Nanobody variants against a CENP-V/GFA domain-containing protein

The target was a CENP-V/GFA domain-containing protein from Pseudomonadota, or possibly one domain of it: MAKNQGLDTAKTQVTKSITGGCHCGAIKFHATVDINSTILVCNCSVCSMTGFHHLIVPHDQFKLLTEVQSLTSYRFNSKQANHLFCSRCGVKSFYQPRSHPDCWSINAHCIKGYVATEWKHELFDGKNWTQAHNNLQSS

The starting binder was a nanobody (VHH): QLQLVESGGGLVQAGGSMRLSCAASGSISNYFMGWHRQAPGKQRELVAAIFVGLTSYDDSVKGRFTISRDNTKNTVYLQMNSLKVEDTAVYYCARGSEFNLKPAYWGQGTQVTVSS

All structures and binding outcomes described here were predicted by computer rather than measured. Residues are numbered sequentially along each chain, not by an antibody convention.

The target site combined hydrophobic strand residues (F62, L64, L71, L84, F94, W104) with polar ones (S73, N82, Q96). It also took in V68 and Q69 on a helix and loop residues such as H59, E67 and R75. At the start, the binder's CDR2 placed F51, V52, L54 and S56 on this surface, while its CDR3 reached target K79, L71 and S73. Each mutant was made from and compared with the best sequence so far, called the working design.

1. The mutations V52I and G53N changed neighbors in CDR2, where V52 had rested on target W104 and G53 had no consistent partner. The pair was predicted to improve binding, and the mutant became the working design. I52 stayed on W104, while N53 lay against target H59 and hydrogen-bonded to its backbone and to W104. Binder F99 left target K79. An asparagine amide can both donate and accept hydrogen bonds, which may have suited this spot, although the two mutations were not separated here.

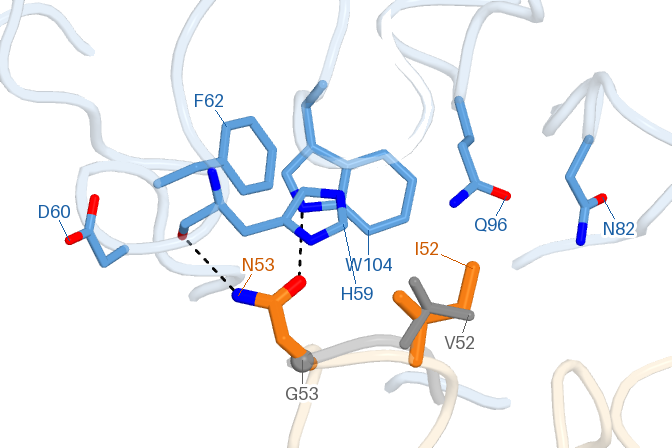
V52I and G53N near target H59, F62 and W104, with old side chains in gray, new ones in orange and target residues in blue. Here and below, any dashes link polar atoms that lie close in one sampled model; some don't hold up in repeat predictions, and the text doesn't count them.

2. F32N replaced a CDR1 phenylalanine that had only grazed target V68 and Q69. The predicted effect was negative, and F32 was retained. The asparagine brushed the same two residues, so the contacts did not explain the loss.

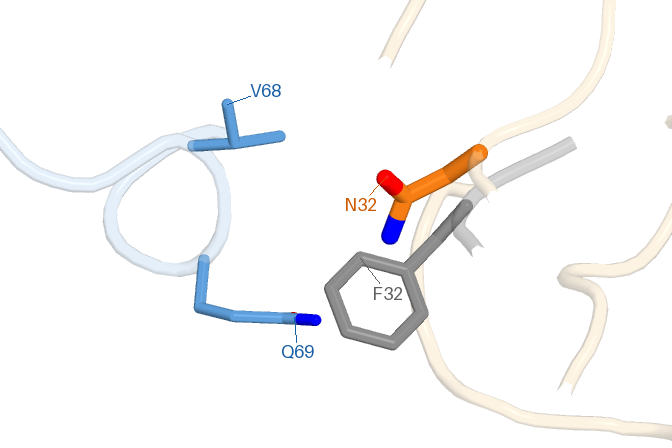
F32N beside target V68 and Q69.

3. N53V and L54Y were made together. N53 had bonded to target H59 and W104, and L54 had nestled among target F62, L64, F94 and W104. The mutations were predicted to impair binding severely and were dropped. No reliable bound structure emerged, so new contacts could not be assigned. Valine cannot make side-chain hydrogen bonds, and tyrosine may have been too bulky for the leucine's hydrophobic pocket; either could have been responsible.

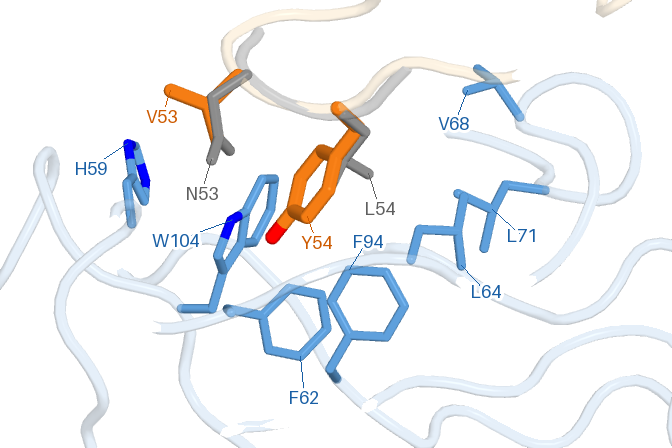
N53V and L54Y laid onto the earlier design's pose, near target H59, F62, L64, F94 and W104.

4. F51G removed a ring that had touched target V68, N82 and L84, while L101F enlarged a CDR3 residue lying on target L71 and S73. The predicted effect was strongly negative, and the working design stood. The mutant could not be placed on the target with confidence. Glycine would leave a gap and loosen the CDR2 backbone, a plausible cause that this pairing did not isolate.

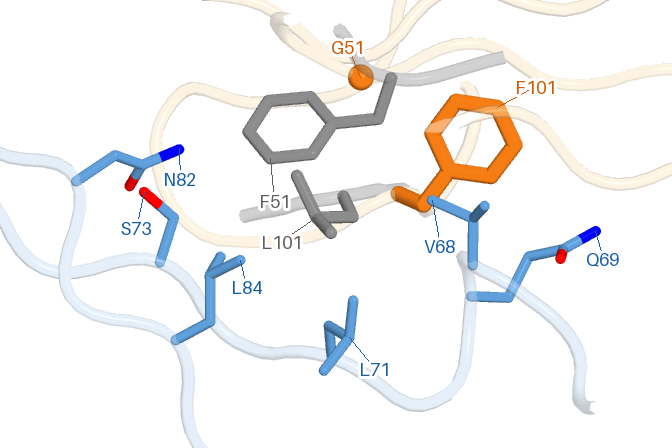
F51G and L101F with target V68, L71, S73, N82 and L84.

5. L54W and L101M replaced two leucines, one in the target's F62, L64, F94 and W104 pocket and the other against target L71 and S73. Together they were predicted to impair binding greatly, and neither was kept. The bound arrangement was uncertain. Methionine is close to leucine in size, whereas tryptophan is much larger, so crowding at position 54 seemed the likelier explanation.

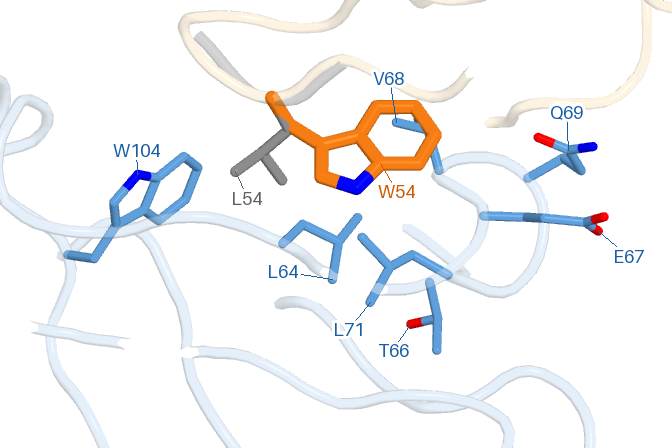
L54W superimposed on the earlier design's pose, with target L64, V68, L71 and W104.

6. F32V, F51Y and L101F altered all three CDRs. F32 had skimmed target V68 and Q69, F51 had met V68, N82 and L84, and L101 had covered L71 and S73. The predicted effect was positive, and all three entered the working design. Y51 hydrogen-bonded to target R75, N82 and Q96 and leaned on W104. F101 spread across target V68, L71, S73 and L84, while V32 hardly reached V68. Binder I52 also gained contact with target H59 and Q96, and binder N53 bonded to the backbone of target F62. The tyrosine hydroxyl probably suited the polar cluster and the larger ring at 101 the hydrophobic surface, though no single mutation could be credited. The presence of L101F here also pointed to F51G as the problem in mutant 4.

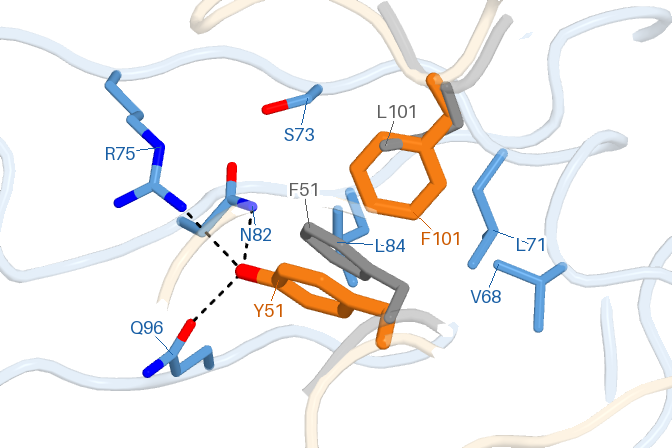
F51Y and L101F among target V68, L71, S73, R75, N82, L84 and Q96.

7. S56N was combined with F101L. S56 had touched target E67 and bonded to the backbone of V68, and F101 had spanned target V68, L71, S73 and L84. This combination was predicted to impair binding sharply and was set aside. N56 preserved the serine's contacts, but L101 reached only L71. Binder Y51 lost its bond to target R75 and gained contact with V68, binder N30 rearranged against R75, and binder L46 left target Q69. Reduced coverage at 101 and a shift to accommodate the larger residue at 56 may both have contributed.

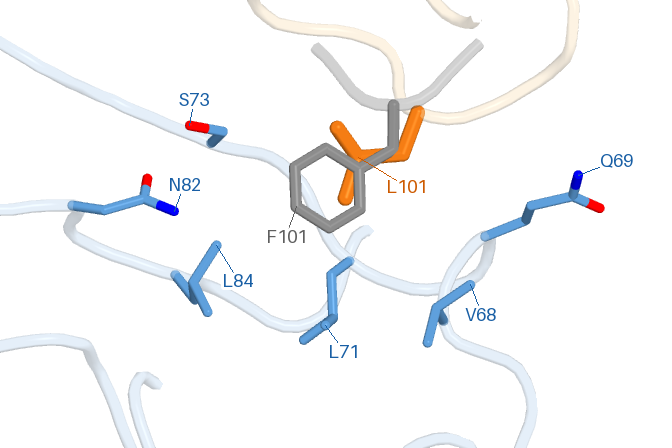
F101L with target V68, L71, S73 and L84.

8. Y51F, I52V and F101L restored three starting residues. Y51 had bonded to target R75, N82 and Q96, I52 had touched H59, Q96 and W104, and F101 had covered the patch around L71. The predicted effect was negative, so the working design was unchanged. F51 lay on target L84 and W104 without the hydrogen bonds, V52 held only W104, and L101 held only L71 and S73. Binder N53 also lost its bond to target F62. Each smaller side chain engaged less of the target, which probably accounted for the combined loss.

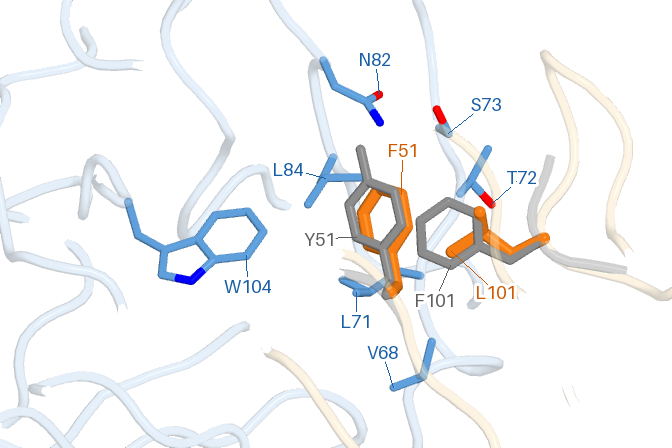
Y51F and F101L near target L71, S73, N82, L84 and W104.

9. This mutant carried I52Y, N100S and F101S. I52 had sat against target H59, Q96 and W104, N100 had just reached S73, and F101 had lain across V68, L71, S73 and L84. The set was predicted to impair binding heavily and was discarded. Y52 bonded to target R75 and N82, while binder Y51 lost R75 and W104. S100 had no stable partner, and S101 turned to target Q69, bonding to its backbone. The adjacent tyrosines may have competed for the same partners, and the new hydrogen bonds apparently did not make up for the lost packing.

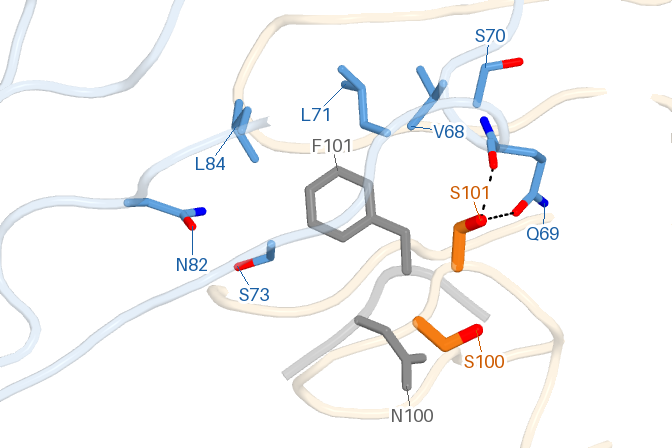
N100S and F101S with target V68, Q69, L71, S73 and L84.

10. P103H replaced a CDR3 proline that had made no lasting contact with the target. The mutation was predicted to improve binding and joined the working design. H103 had no steady partner either, but the loop's contacts changed: binder F99 gained target V68, Q69 and L71, while binder F101 gave up V68 and L71. Binder N30 also lost its backbone bond to target R75. Because proline restricts the backbone, its removal may have let CDR3 settle differently, an example of how a residue can matter without touching the target.

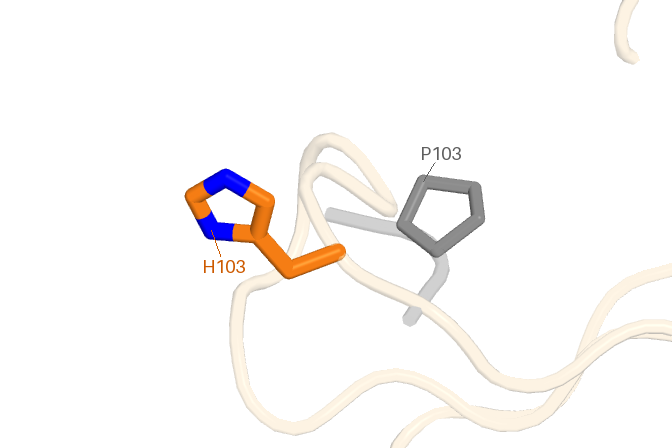
P103H with the old binder laid onto the new pose and no target residue close enough to draw.

11. N53G removed the side chain of a residue that had bonded to target W104 and to the backbones of H59 and F62. The predicted effect was large and negative, and N53 stayed. Glycine barely reached W104. Binder A49 lost target V68 and binder F99 lost V68 and Q69, although binder V32 gained V68. As a single mutation, this isolated the importance of N53, whose hydrogen bonds likely held CDR2 in register.

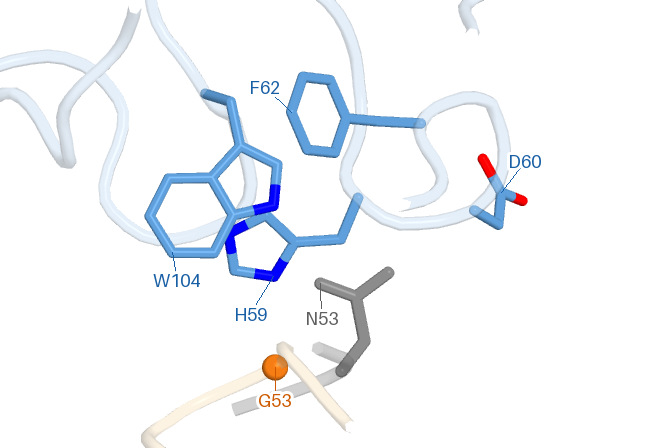
N53G beside target H59, D60, F62 and W104.

12. N30R, N53L and L54E were introduced together. N30 had lightly touched target R75 and Q96, N53 had bonded to H59, F62 and W104, and L54 had filled the hydrophobic pocket. They were predicted to impair binding severely, and none was carried forward. No dependable complex was obtained. Leucine lacks asparagine's amide, and burying a charged glutamate among nonpolar residues is usually costly, so both were plausible causes. The role of R30 remained unknown.

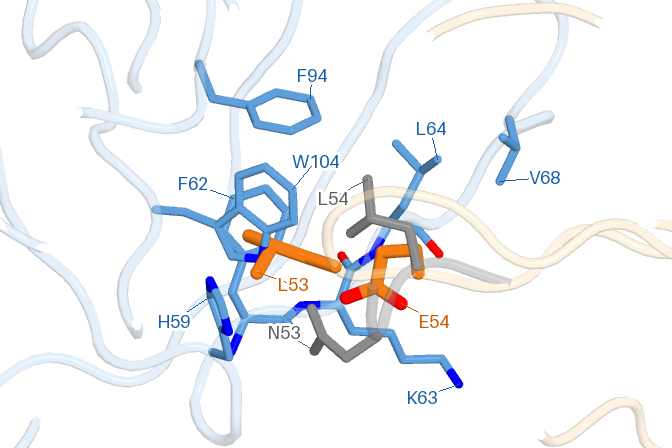
N53L and L54E laid onto the earlier design's pose, with target H59, F62, L64, F94 and W104.

13. I52T and L54Y changed two residues that had shared target W104, with I52 also meeting H59 and Q96, and L54 meeting F62, L64 and F94. The predicted effect was strongly negative, leaving the working design as it was. The mutant's position on the target was unresolved. A similar result with a different partner mutation in mutant 3 strengthened the suspicion that tyrosine did not fit at 54, though the smaller, more polar T52 may have added to the loss.

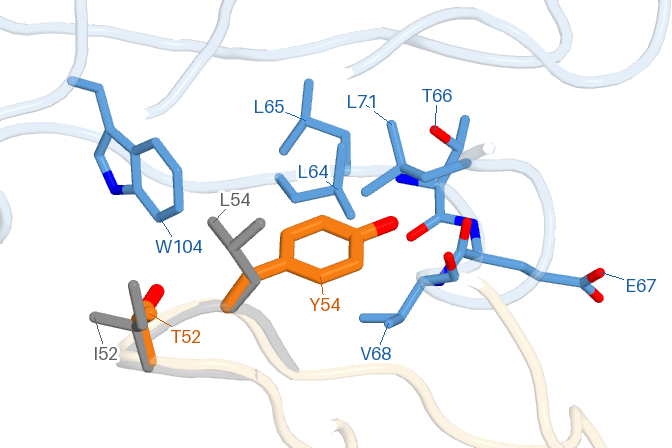
I52T and L54Y overlaid on the earlier design's pose, near target L64, V68, L71 and W104.

14. Y51P was paired with L54Y. Y51 had bonded to target R75, N82 and Q96, and L54 had occupied the pocket beside W104. The pair was predicted to impair binding greatly and was rejected. There was no trustworthy structure from which to read contacts. Beyond the suspected crowding at 54, proline would remove the hydroxyl at 51 and could distort the backbone.

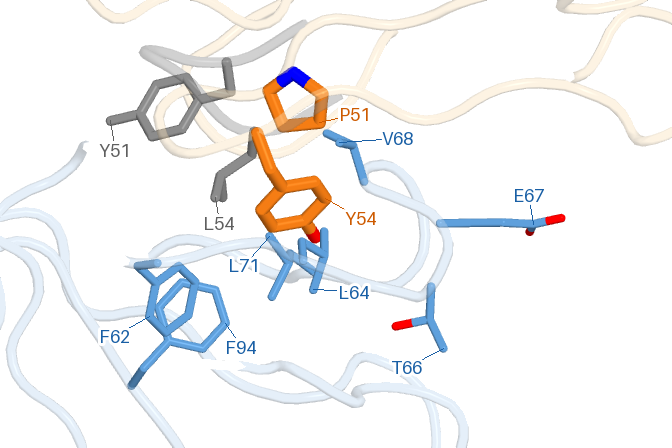
Y51P and L54Y placed on the earlier design's pose, with target F62, L64, V68 and F94.

15. T55I altered a residue in glancing contact with target L64, T66 and V68, and H103G one with no steady contact. The predicted effect was about neutral, and the working design was retained. I55 only brushed L64 and V68, and G103 still had no partner. Position 55 seemed peripheral, and the tolerance of glycine fitted the idea that losing proline at 103 had mattered more than gaining histidine.

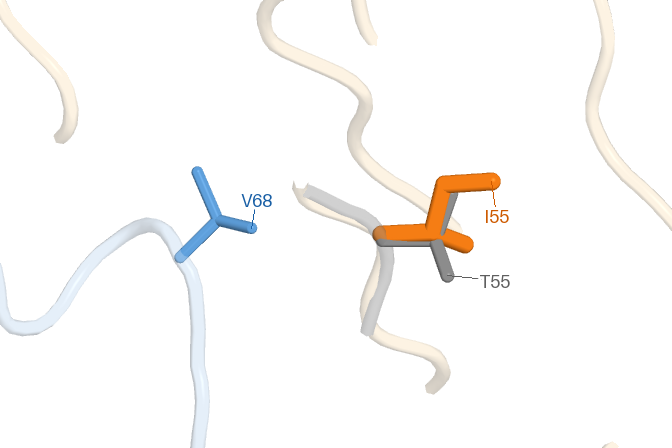
T55I beside target V68.

16. Y51L, N53Y and S56M replaced three hydrogen-bonding residues of CDR2. Y51 had engaged target R75, N82 and Q96, N53 had engaged H59, F62 and W104, and S56 had bonded to Q69 and the V68 backbone. The predicted effect was sharply negative, and the mutations were not adopted. No convincing bound arrangement was found. Leucine and methionine lack hydroxyls, and tyrosine is far longer than asparagine, so much of the polar network was probably lost at once.

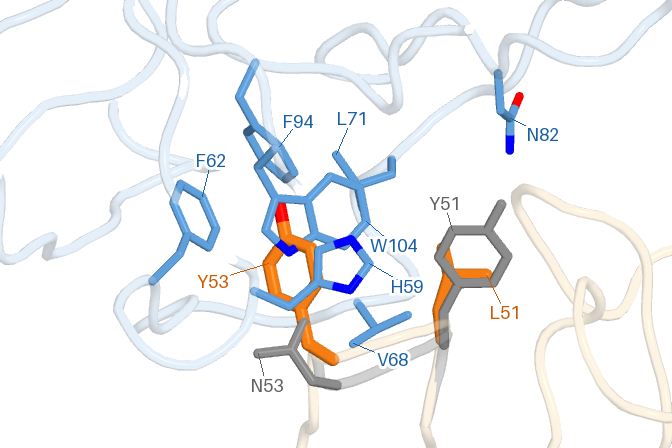
Y51L and N53Y laid onto the earlier design's pose, near target H59, F62, N82 and W104.

The best design overall was mutant 10, which carried F32V, F51Y, V52I, G53N, L101F and P103H. Together these were predicted to improve binding greatly over the start, and the interface was modelled with confidence. Its sequence was: QLQLVESGGGLVQAGGSMRLSCAASGSISNYVMGWHRQAPGKQRELVAAIYINLTSYDDSVKGRFTISRDNTKNTVYLQMNSLKVEDTAVYYCARGSEFNFKHAYWGQGTQVTVSS

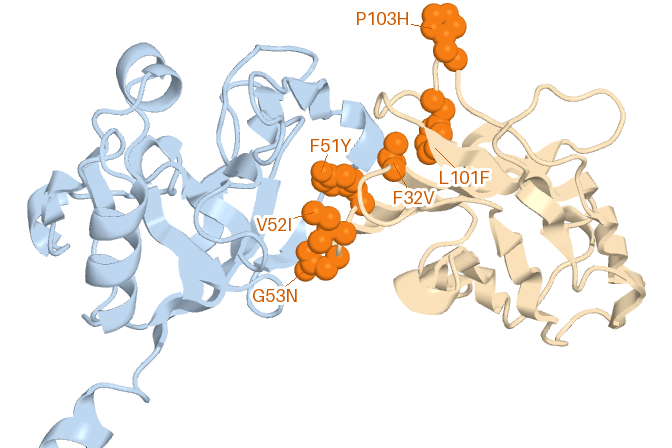
The whole final complex, with the target in pale blue, the binder in pale orange and side chains that differ from the start as orange spheres.

The predictions favored a binder whose CDR2 combined close hydrophobic fit with hydrogen bonds. At binder position 51 they favored tyrosine, with its ring on target W104 and its hydroxyl toward R75, N82 and Q96. Position 52 suited an aliphatic residue such as isoleucine. Asparagine at 53, the best-supported single preference, tied the loop to target W104 and the backbones of H59 and F62. Leucine at 54 filled the target's F62, L64, F94 and W104 pocket, and a small serine at 56 met target E67, V68 and Q69.

Outside that stretch, the predictions favored an aromatic CDR3 residue over target V68, L71, S73 and L84, a role that passed from F101 to F99 once proline 103 was replaced. Binder L46 and A49 added packing against the target helix. They disfavored glycine at 53 and asparagine at 32. On the weaker evidence of combined mutations, they also argued against bulky or charged residues at 54, loss of the ring at 51 or 101, and larger side chains at 56.